# Reading a nanobody interface, mutation by mutation

Our starting design is a nanobody modelled against a type I restriction enzyme R protein N-terminal domain-containing protein from Candidatus Levybacteria, possibly just one domain of it.

Target sequence: MTSREITREGPTDITDIQGIAEQQFFLLLKAKLPQRTTVDYESQIFRSSNGGGRIEATVPDFIITKPNGVKIAIEITTENQNGTDPKEKQKRVMRTVAPELRYVVLYRENLMAIQRRHPEFNFFNGKKIKK

Starting nanobody: QVQLQESGGGLVQPGGSLRLSCAASGRISDDDIVSWFRQAPGKEREFVAVAILILGLTFYADSVQGRFTVSRDDAKNTVYLQMNSLKPEDTAVYYCAIQKNGVGAPSSTYWGQGTQVTVSS

Predicted complex (target, then binder):
């Protein structure tokens, strides 16, 4: 019915992060969170049946482990909330598979607010970081 | 359904301080995103601050950075905006907003009715 599987092992290398917004957010997390915080990119896949026999799955952008051991999942998107939540399916999967895991989505307006204060994180027009 | 009520506004001299409160009728969860906005007459609503509670991070508009501080009292289910070194250009109606993360409909943002802040000599 449900499963949680490790999809990446070892410390996150920024050059493995596929999206520009996700790379920039990773840099923000490393710069702003306490040093003992672990930030793992796309490290776990969560799978659930939705009642129609179809398996739904999501891989959160980041799993963050705080120094006290508490884990949270963070999803970011550059999409707006224009009547339909672009992350509704992902929220449903996470609440079904891992209800104890905090799952927070940051939308375009949240990233824009951060970028106004910290223009060094260019979520929308930045250049991808390569090896 | 969450109802928000701002309070603590008023008339203050330049250089003064005020603390705004945003009391929520429902629980404010660490999963929520809390924001403050302001709107002066005839102008568009302006971003003031956003708090990403689960990460313990707060970001401020450049115009208020260093003068305004967001805080929270979990026991009172209330968010605060401490405003120091107030200037005439801070005159506006201040709104708190809470973005809930829910399944189904899009994440809903709930707004308070606003509280007037007037900075004038």
């Amino acid at each position: 019915m449900t499963s949680r599987e490790i999809t990446r092992e070892g410390p996150t290398d920024i050059t493995d992060i596929q999206g520009i917004a996700e790379q920039q957010f990773f840099l923000l997390l490393k710069a702003k969170l306490p040093q003992r915080t672990t930030v793992d990119y796309e490290s776990q896949i969560f799978r659930s049946s939705n009642g129609g026999g179809r398996i739904e799955a999501t891989v959160p952008d980041f799993i963050i482990t705080k120094p006290n051991g508490v884990k949270i999942a963070i999803e970011i998107t550059t999409e707006n909330q224009n009547g339909t939540d672009p992350k509704e399916k992902q929220k449903r999967v996470m609440r079904t598979v891992a209800p104890e895991l905090r799952y927070v989505v940051l939308y375009r307006e949240n990233l824009m607010a951060i970028q106004r204060r910290h223009p060094e994180f260019n979520f929308f027009n930045g250049k991808k970081i390569k090896k | 359904q969450v109802q928000l009520q701002e309070s603590g506004g008023g008339l203050v001299q330049p250089g003064g301080s005020l603390r705004l409160s945003c009391a929520a009728s429902g629980r404010i969860s660490d999963d929520d995103i809390v924001s403050w906005f302001r709107q002066a007459p005839g102008k568009e609503r302006e971003f003031v601050a956003v708090a990403i509670l689960i990460l313990g991070l707060t970001f401020y508009a450049d115009s208020v950075q260093g003068r305004f501080t967001v805080s929270r009292d979990d026991a009172k289910n209330t968010v605060y905006l401490q405003m120091n070194s107030l200037k005439p250009e801070d005159t506006a109606v201040y709104y708190c907003a809470i973005q809930k993360n829910g399944v189904g409909a899009p994440s809903s943002t709930y707004w308070g009715q606003g509280t007037q802040v007037t900075v004038s000599s």

Numbering runs sequentially along each chain, without an antibody scheme. All structures and binding effects here are computed estimates, untested by experiment.

The binder's CDR1 brings Asp30 and Asp31 up to target Arg102. CDR2 lays hydrophobic side chains across target Leu33, Ile72, Ile74, Leu106 and Ile114, while CDR3 reaches the helix bearing target Lys91 and Arg95. Each mutant is made from, and compared with, the parent sequence: the best design so far.

## CDR1 and CDR3 beside the target's strand

Binder Asp31 forms a salt bridge with target Arg102 and rests against target Val104. Does Asp31Trp favour or disfavour predicted binding?

Result: It disfavours predicted binding, and the parent stays. Tryptophan lies against Arg102 but loses the salt bridge and the Val104 contact. A bulky, uncharged ring seems a poor substitute for an acid here.

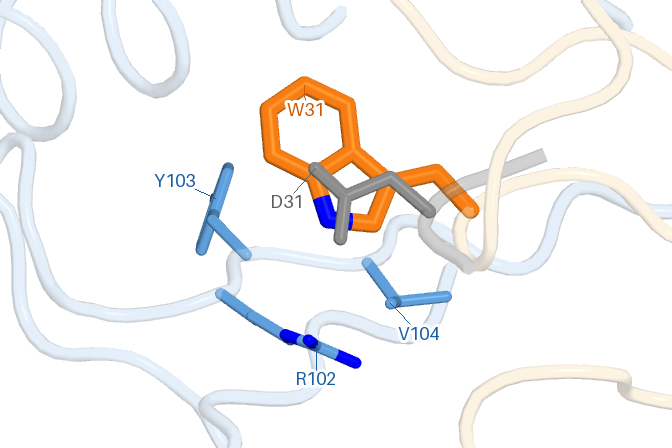
Asp31Trp beside target Arg102, Tyr103 and Val104, with the old side chain gray, the new one orange and target residues blue. The close-ups each come from a single predicted structure, whose polar contacts are dashed; some don't hold up in repeat predictions, and the text doesn't count them.

Binder Ser108, in CDR3, has no steady contact with the target. What's the verdict on Ser108Gly?

Result: Favourable, with stronger predicted binding, so Gly108 joins the parent. Glycine only grazes target Gln81, and binder Asp30 loses its salt bridge. The contacts don't explain the gain.

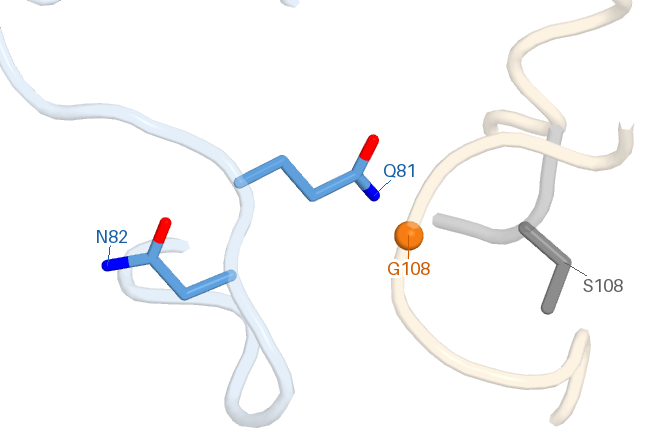
Ser108Gly near target Gln81 and Asn82.

Binder Asn101 sits against target Val104 and hydrogen-bonds to the backbone of target Val105. Does Asn101Trp push the predicted affinity up or down?

Result: Far down, and we drop it. The mutant has no reliably modelled placement. Tryptophan probably cannot reproduce the small amide's bond to the strand, and may crowd the loop.

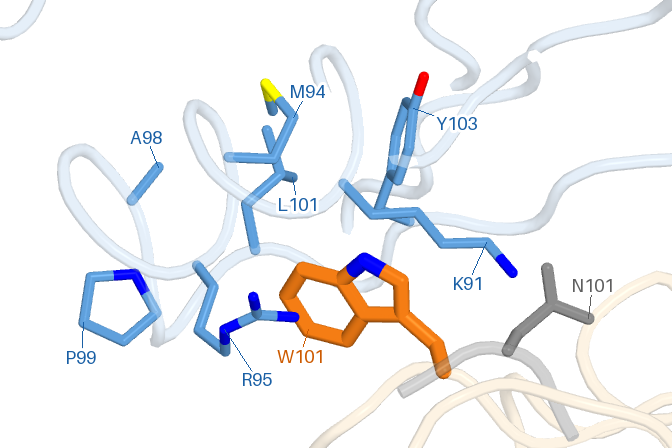
Asn101Trp with target residues including Lys91, Met94, Arg95 and Tyr103.

Binder Asp31 still touches target Val104 and pairs with target Arg102. How does predicted affinity change with Asp31Glu?

Result: It rises, and Glu31 is carried forward. Glutamate lies along Arg102 and Val104, trading the salt bridge for a hydrogen bond to the backbone of target Tyr103. Its extra methylene likely supplies the reach. Binder Ser107 also gains a bond to target Asp85.

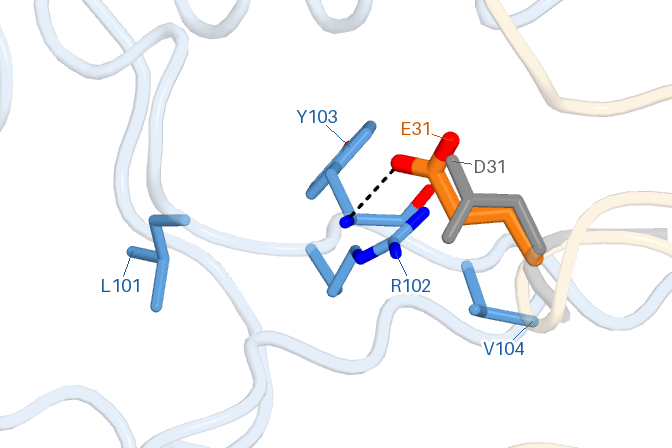
Asp31Glu beside target Leu101, Arg102, Tyr103 and Val104.

Binder Val103 leans on target Arg95. If the binder carried Val103Pro, would predicted binding get stronger?

Result: No, it is expected to stay about the same, so the parent keeps valine. Proline only brushes Arg95, which suggests that valine's contact is worth little in this parent.

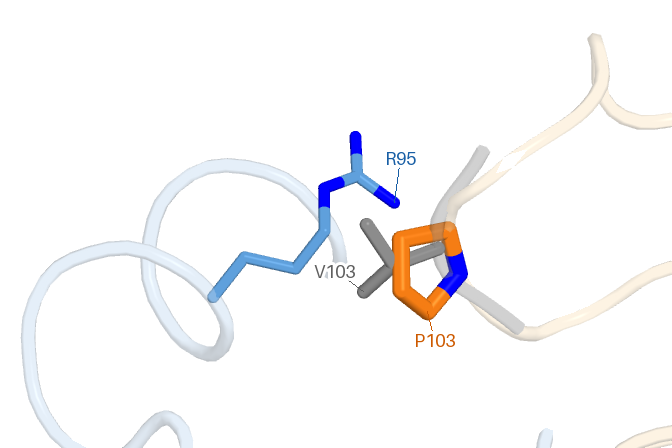
Val103Pro next to target Arg95.

Binder Gly108 makes only glancing contact with target Gln81. Does Gly108Thr favour or disfavour predicted binding?

Result: It favours predicted binding, and Thr108 enters the parent. Threonine's contact with Gln81 is just as faint, but binder Gly102 gains a backbone-to-backbone hydrogen bond with target Tyr103, and binder Val103 reaches target Met94. The benefit may come through loop shape, though it is unclear why glycine and threonine both outrank serine.

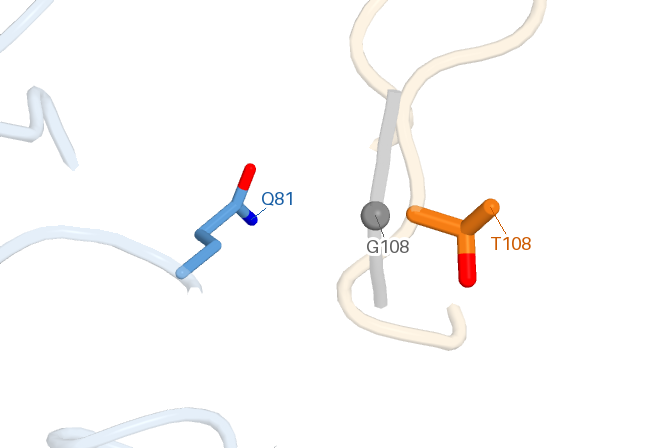
Gly108Thr near target Gln81.

## The CDR2 patch and the neighbouring loops

Binder Leu57 nestles against target Lys32 and Leu33. What's the verdict on Leu57Ile?

Result: Unfavourable, with much weaker predicted binding, so leucine stays. Isoleucine touches the same residues, yet CDR3 loses its backbone bonds to target Tyr103 and Arg95. Branching closer to the backbone may alter how the binder sits, but the local contacts don't account for so large a drop.

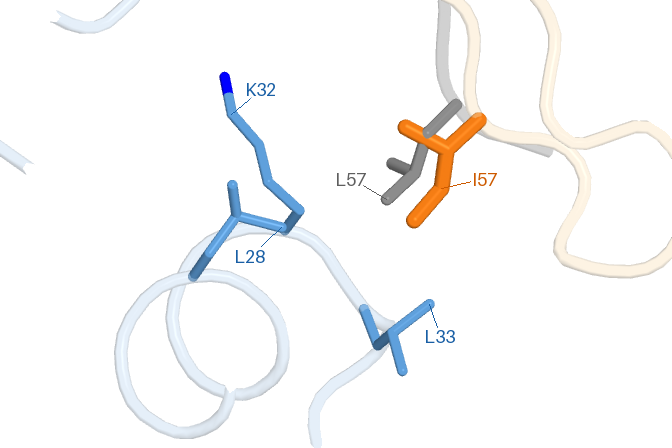
Leu57Ile beside target Leu28, Lys32 and Leu33.

In the current parent, binder Val103 contacts target Met94, Arg95 and Tyr103, and its backbone hydrogen-bonds to Arg95. Does Val103Pro now push the predicted affinity up or down?

Result: Down, and the parent is unchanged. Proline just skims Arg95, and binder Gly102 loses its backbone bond with target Tyr103. The mutation was neutral earlier, probably because valine then had less to lose.

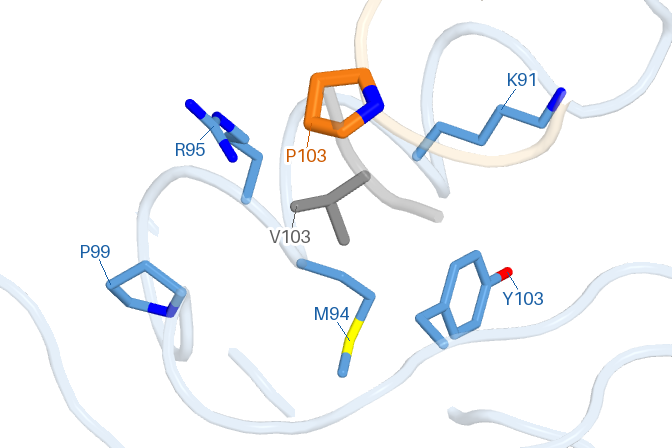
Val103Pro among target Lys91, Met94, Arg95, Pro99 and Tyr103.

Binder Glu31 touches target Arg102 and Val104 and bonds to the backbone of target Tyr103. How does predicted affinity change with Glu31Asp?

Result: It falls sharply, so Glu31 remains. Aspartate restores the Arg102 salt bridge, but both binder residue 31 and binder Gly102 lose their bonds to the Tyr103 backbone. Reaching the strand appears to matter more than pairing charges.

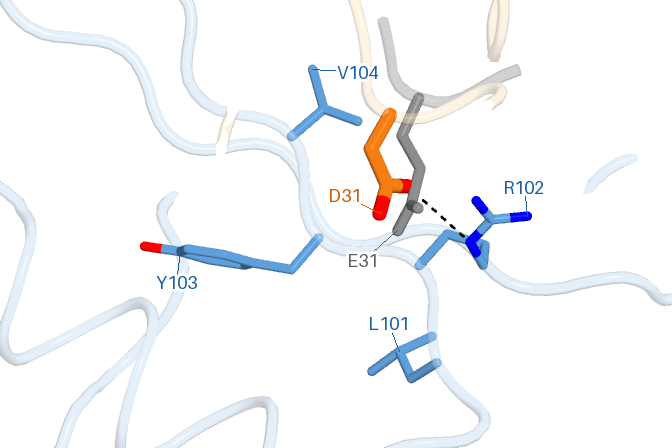
Glu31Asp beside target Leu101, Arg102, Tyr103 and Val104.

Binder Ile52 rests on target Leu106. If the binder carried Ile52Tyr, would predicted binding get stronger?

Result: No, it is predicted to weaken greatly, and we keep isoleucine. Tyrosine touches Leu106 and target Ile114, but the binder shifts. Binder Glu31 loses its hold on target Arg102 and Tyr103, and binder Phe47 leaves target Ala113. The ring is probably too large for the space.

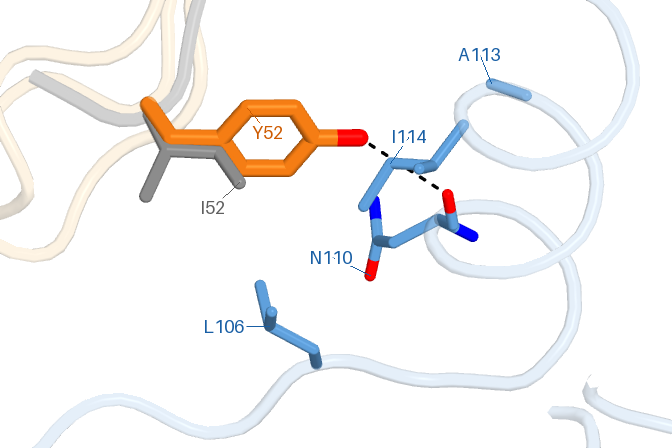
Ile52Tyr with target Leu106, Asn110, Ala113 and Ile114.

Take the same binder Ile52, against target Leu106. Does Ile52Leu favour or disfavour predicted binding?

Result: Neither, so the parent stands. Leucine preserves the Leu106 contact, although binder Gln99 slips off target Tyr107. This spot seems to tolerate a change of shape when size and hydrophobicity are matched.

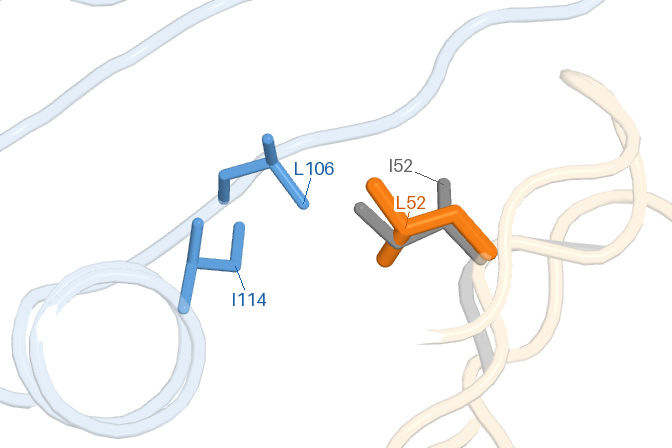
Ile52Leu next to target Leu106 and Ile114.

## CDR3 and its partners across the interface

Binder Glu31 bonds to the target Tyr103 backbone, while binder Val103 touches target Met94, Arg95 and Tyr103. What's the verdict on Glu31Asp + Val103Pro?

Result: Unfavourable, with far weaker predicted binding, and neither is kept. Aspartate forms a salt bridge with target Arg102, proline moves against that same arginine, and the bonds to the Tyr103 backbone disappear. Each mutation hurts this parent alone, and combining them brings no rescue.

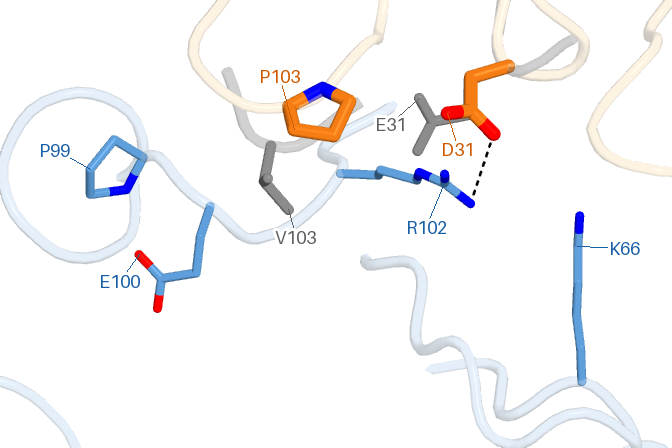
Glu31Asp + Val103Pro near target Lys66, Pro99, Glu100 and Arg102, with the old binder laid onto the new pose.

Binder Leu57 lies against target Lys32 and Leu33; binder Gln99 touches target Tyr107 and hydrogen-bonds to target Asn110. Does Leu57Lys + Gln99Trp push the predicted affinity up or down?

Result: Steeply down, so the parent holds. No dependable binding arrangement emerges. Lysine could be repelled by Lys32, and tryptophan could crowd a polar site, but we cannot divide the blame.

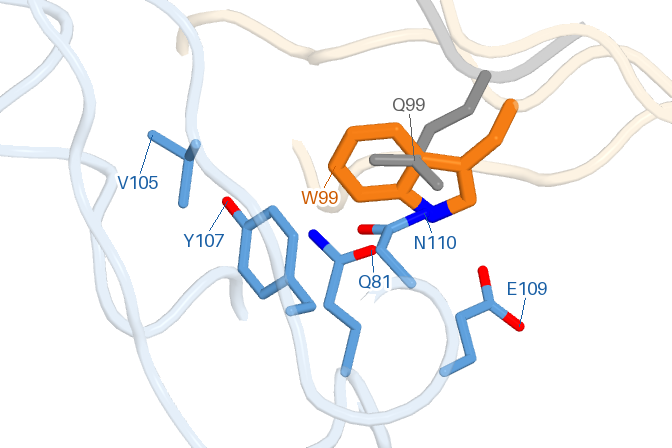
Gln99Trp with target Gln81, Val105, Tyr107, Glu109 and Asn110.

Binder Val50 lightly touches target Ala113, and binder Leu57 still covers target Lys32 and Leu33. How does predicted affinity change with Val50Thr + Leu57Arg?

Result: It drops a long way, and both are discarded. Again the binder's placement is uncertain. A positive charge near Lys32 is a plausible problem, but Val50Thr may contribute, and even uncharged isoleucine fares badly at 57.

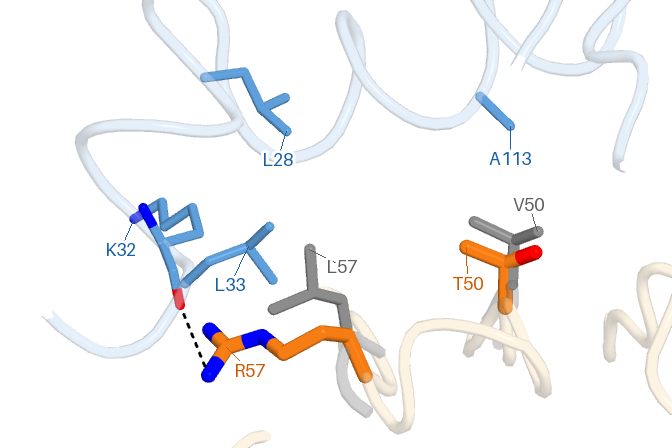
Val50Thr + Leu57Arg with target Leu28, Lys32, Leu33 and Ala113.

Binder Val103 contacts target Met94, Arg95 and Tyr103, while binder Gly104 just brushes Arg95. If the binder carried Val103Pro + Gly104Arg, would predicted binding get stronger?

Result: Yes, it is predicted to strengthen, and both join the parent. Proline now fits against target Lys91, Arg95 and Tyr103, retaining the backbone bond to Arg95. Arginine only grazes target Arg95 and Pro99. Because proline alone hurts the same parent, Arg104 appears to make the difference, perhaps by replacing a flexible glycine and settling the loop. It is never tried without the proline.

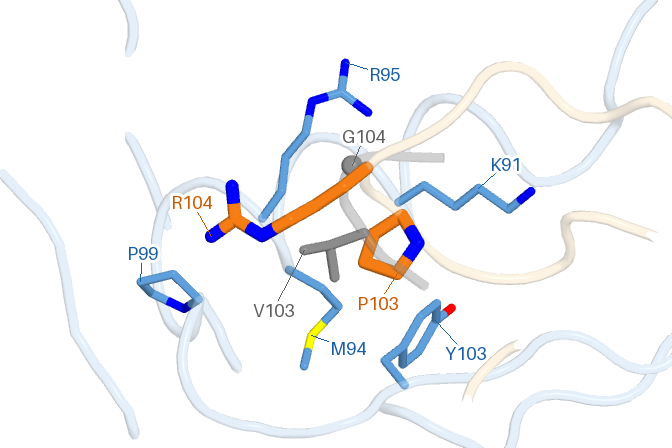
Val103Pro + Gly104Arg among target Lys91, Met94, Arg95, Pro99 and Tyr103.

## Contacts around the hydrophobic patch

Binder Val50 sits at the fringe of target Ala113; binder Ser107 hydrogen-bonds to target Gln81, Asp85 and Lys91. Does Val50Lys + Ser107Gly favour or disfavour predicted binding?

Result: It strongly disfavours predicted binding, and the parent is retained. Lysine meets Ala113 and bonds to target Asn110, while glycine offers only a backbone bond to Gln81. Losing serine's hydroxyl could be costly, as could crowding by lysine; this mutant doesn't separate them.

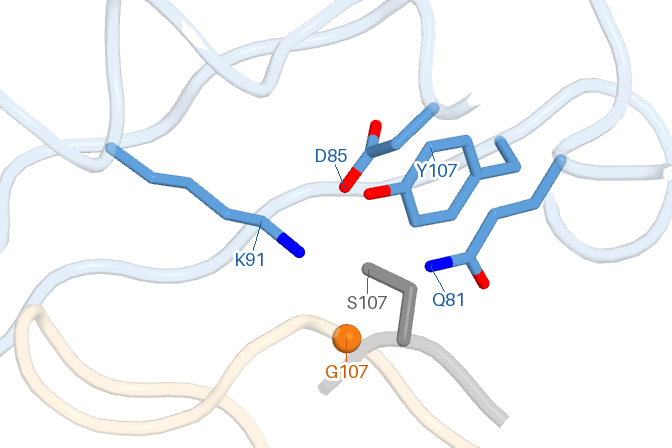
Ser107Gly beside target Gln81, Asp85, Lys91 and Tyr107.

Binder Ile33 skims target Val104, Leu106 and Asn110, and binder Phe59 lies against target Ile114, Arg117 and His118. What's the verdict on Ile33Val + Phe59Tyr?

Result: Unfavourable, with much weaker predicted binding, so neither goes forward. Tyrosine keeps phenylalanine's partners, valine no longer reaches Val104, and binder Glu31 loses its bond to target Tyr103. Small changes may be enough to unseat the binder, though neither can be singled out.

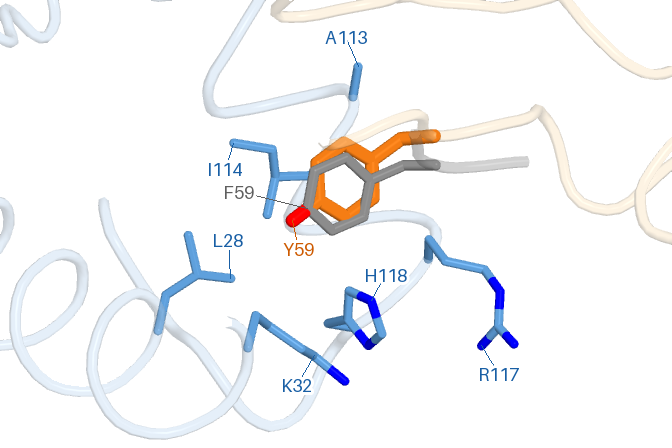
Phe59Tyr with target residues including Ile114, Arg117 and His118.

Binder Glu31 now lies along target Arg102, Tyr103 and Val104, still bonded to the Tyr103 backbone. Does Glu31Asp push the predicted affinity up or down in this parent?

Result: Far down, and glutamate stays. Aspartate holds only Arg102, through contact and a salt bridge, while binder Asn101 loses its backbone pairing with target Val105. Once more, the shorter acid seems unable to secure the strand.

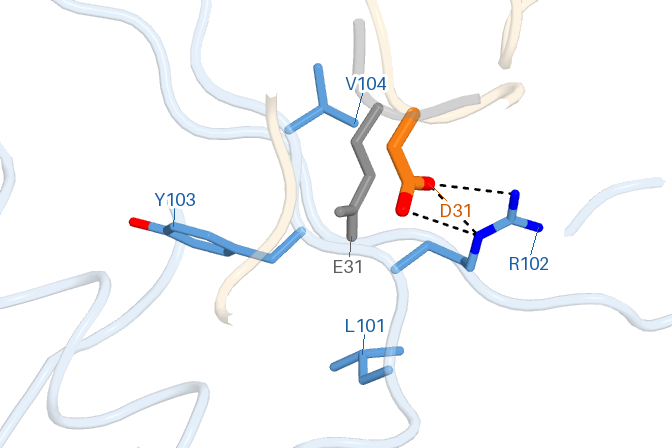
Glu31Asp beside target Leu101, Arg102, Tyr103 and Val104.

## What this target wants from a binder

The best design carries Asp31Glu + Val103Pro + Gly104Arg + Ser108Thr. Its interface is modelled with confidence, and its predicted binding is far better than the starting design's.

Final nanobody: QVQLQESGGGLVQPGGSLRLSCAASGRISDEDIVSWFRQAPGKEREFVAVAILILGLTFYADSVQGRFTVSRDDAKNTVYLQMNSLKPEDTAVYYCAIQKNGPRAPSTTYWGQGTQVTVSS

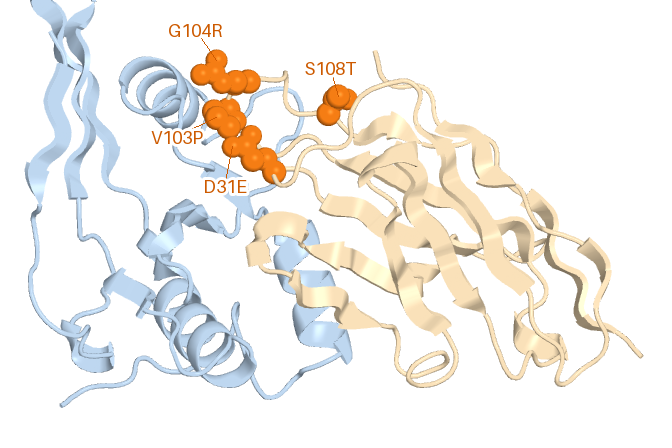
The whole final complex, with the target pale blue, the binder pale orange and side chains that differ from the start as orange spheres.

The predictions favour polar side chains that reach the backbone of the target's Tyr103–Val105 strand. Binder position 31 does best with glutamate, ahead of aspartate despite its salt bridge, and position 101 suits a small amide. Tryptophan is disfavoured at both.

In CDR2, the models favour closely fitted hydrophobic residues: isoleucine or leucine at 52 over target Leu106, and leucine at 57 against target Lys32 and Leu33. Binder Ile54, Leu55 and Phe59 complete the patch, with framework Phe47 and Gln65 alongside, though none is varied alone. Avoid tyrosine at 52 and isoleucine at 57, and be wary of positive charges at 57, which appear only in poorly ranked pairs.

In CDR3, binder Gln99 bonds to target Glu109 and Asn110, and binder Ser107 to target Gln81, Asp85 and Lys91, so these polar groups look worth preserving. The predictions also favour threonine at 108, and proline at 103 against the target's Lys91–Arg95 helix when arginine follows at 104. Neither Thr108 nor Arg104 makes much contact itself, so their likely role is to position the residues that do.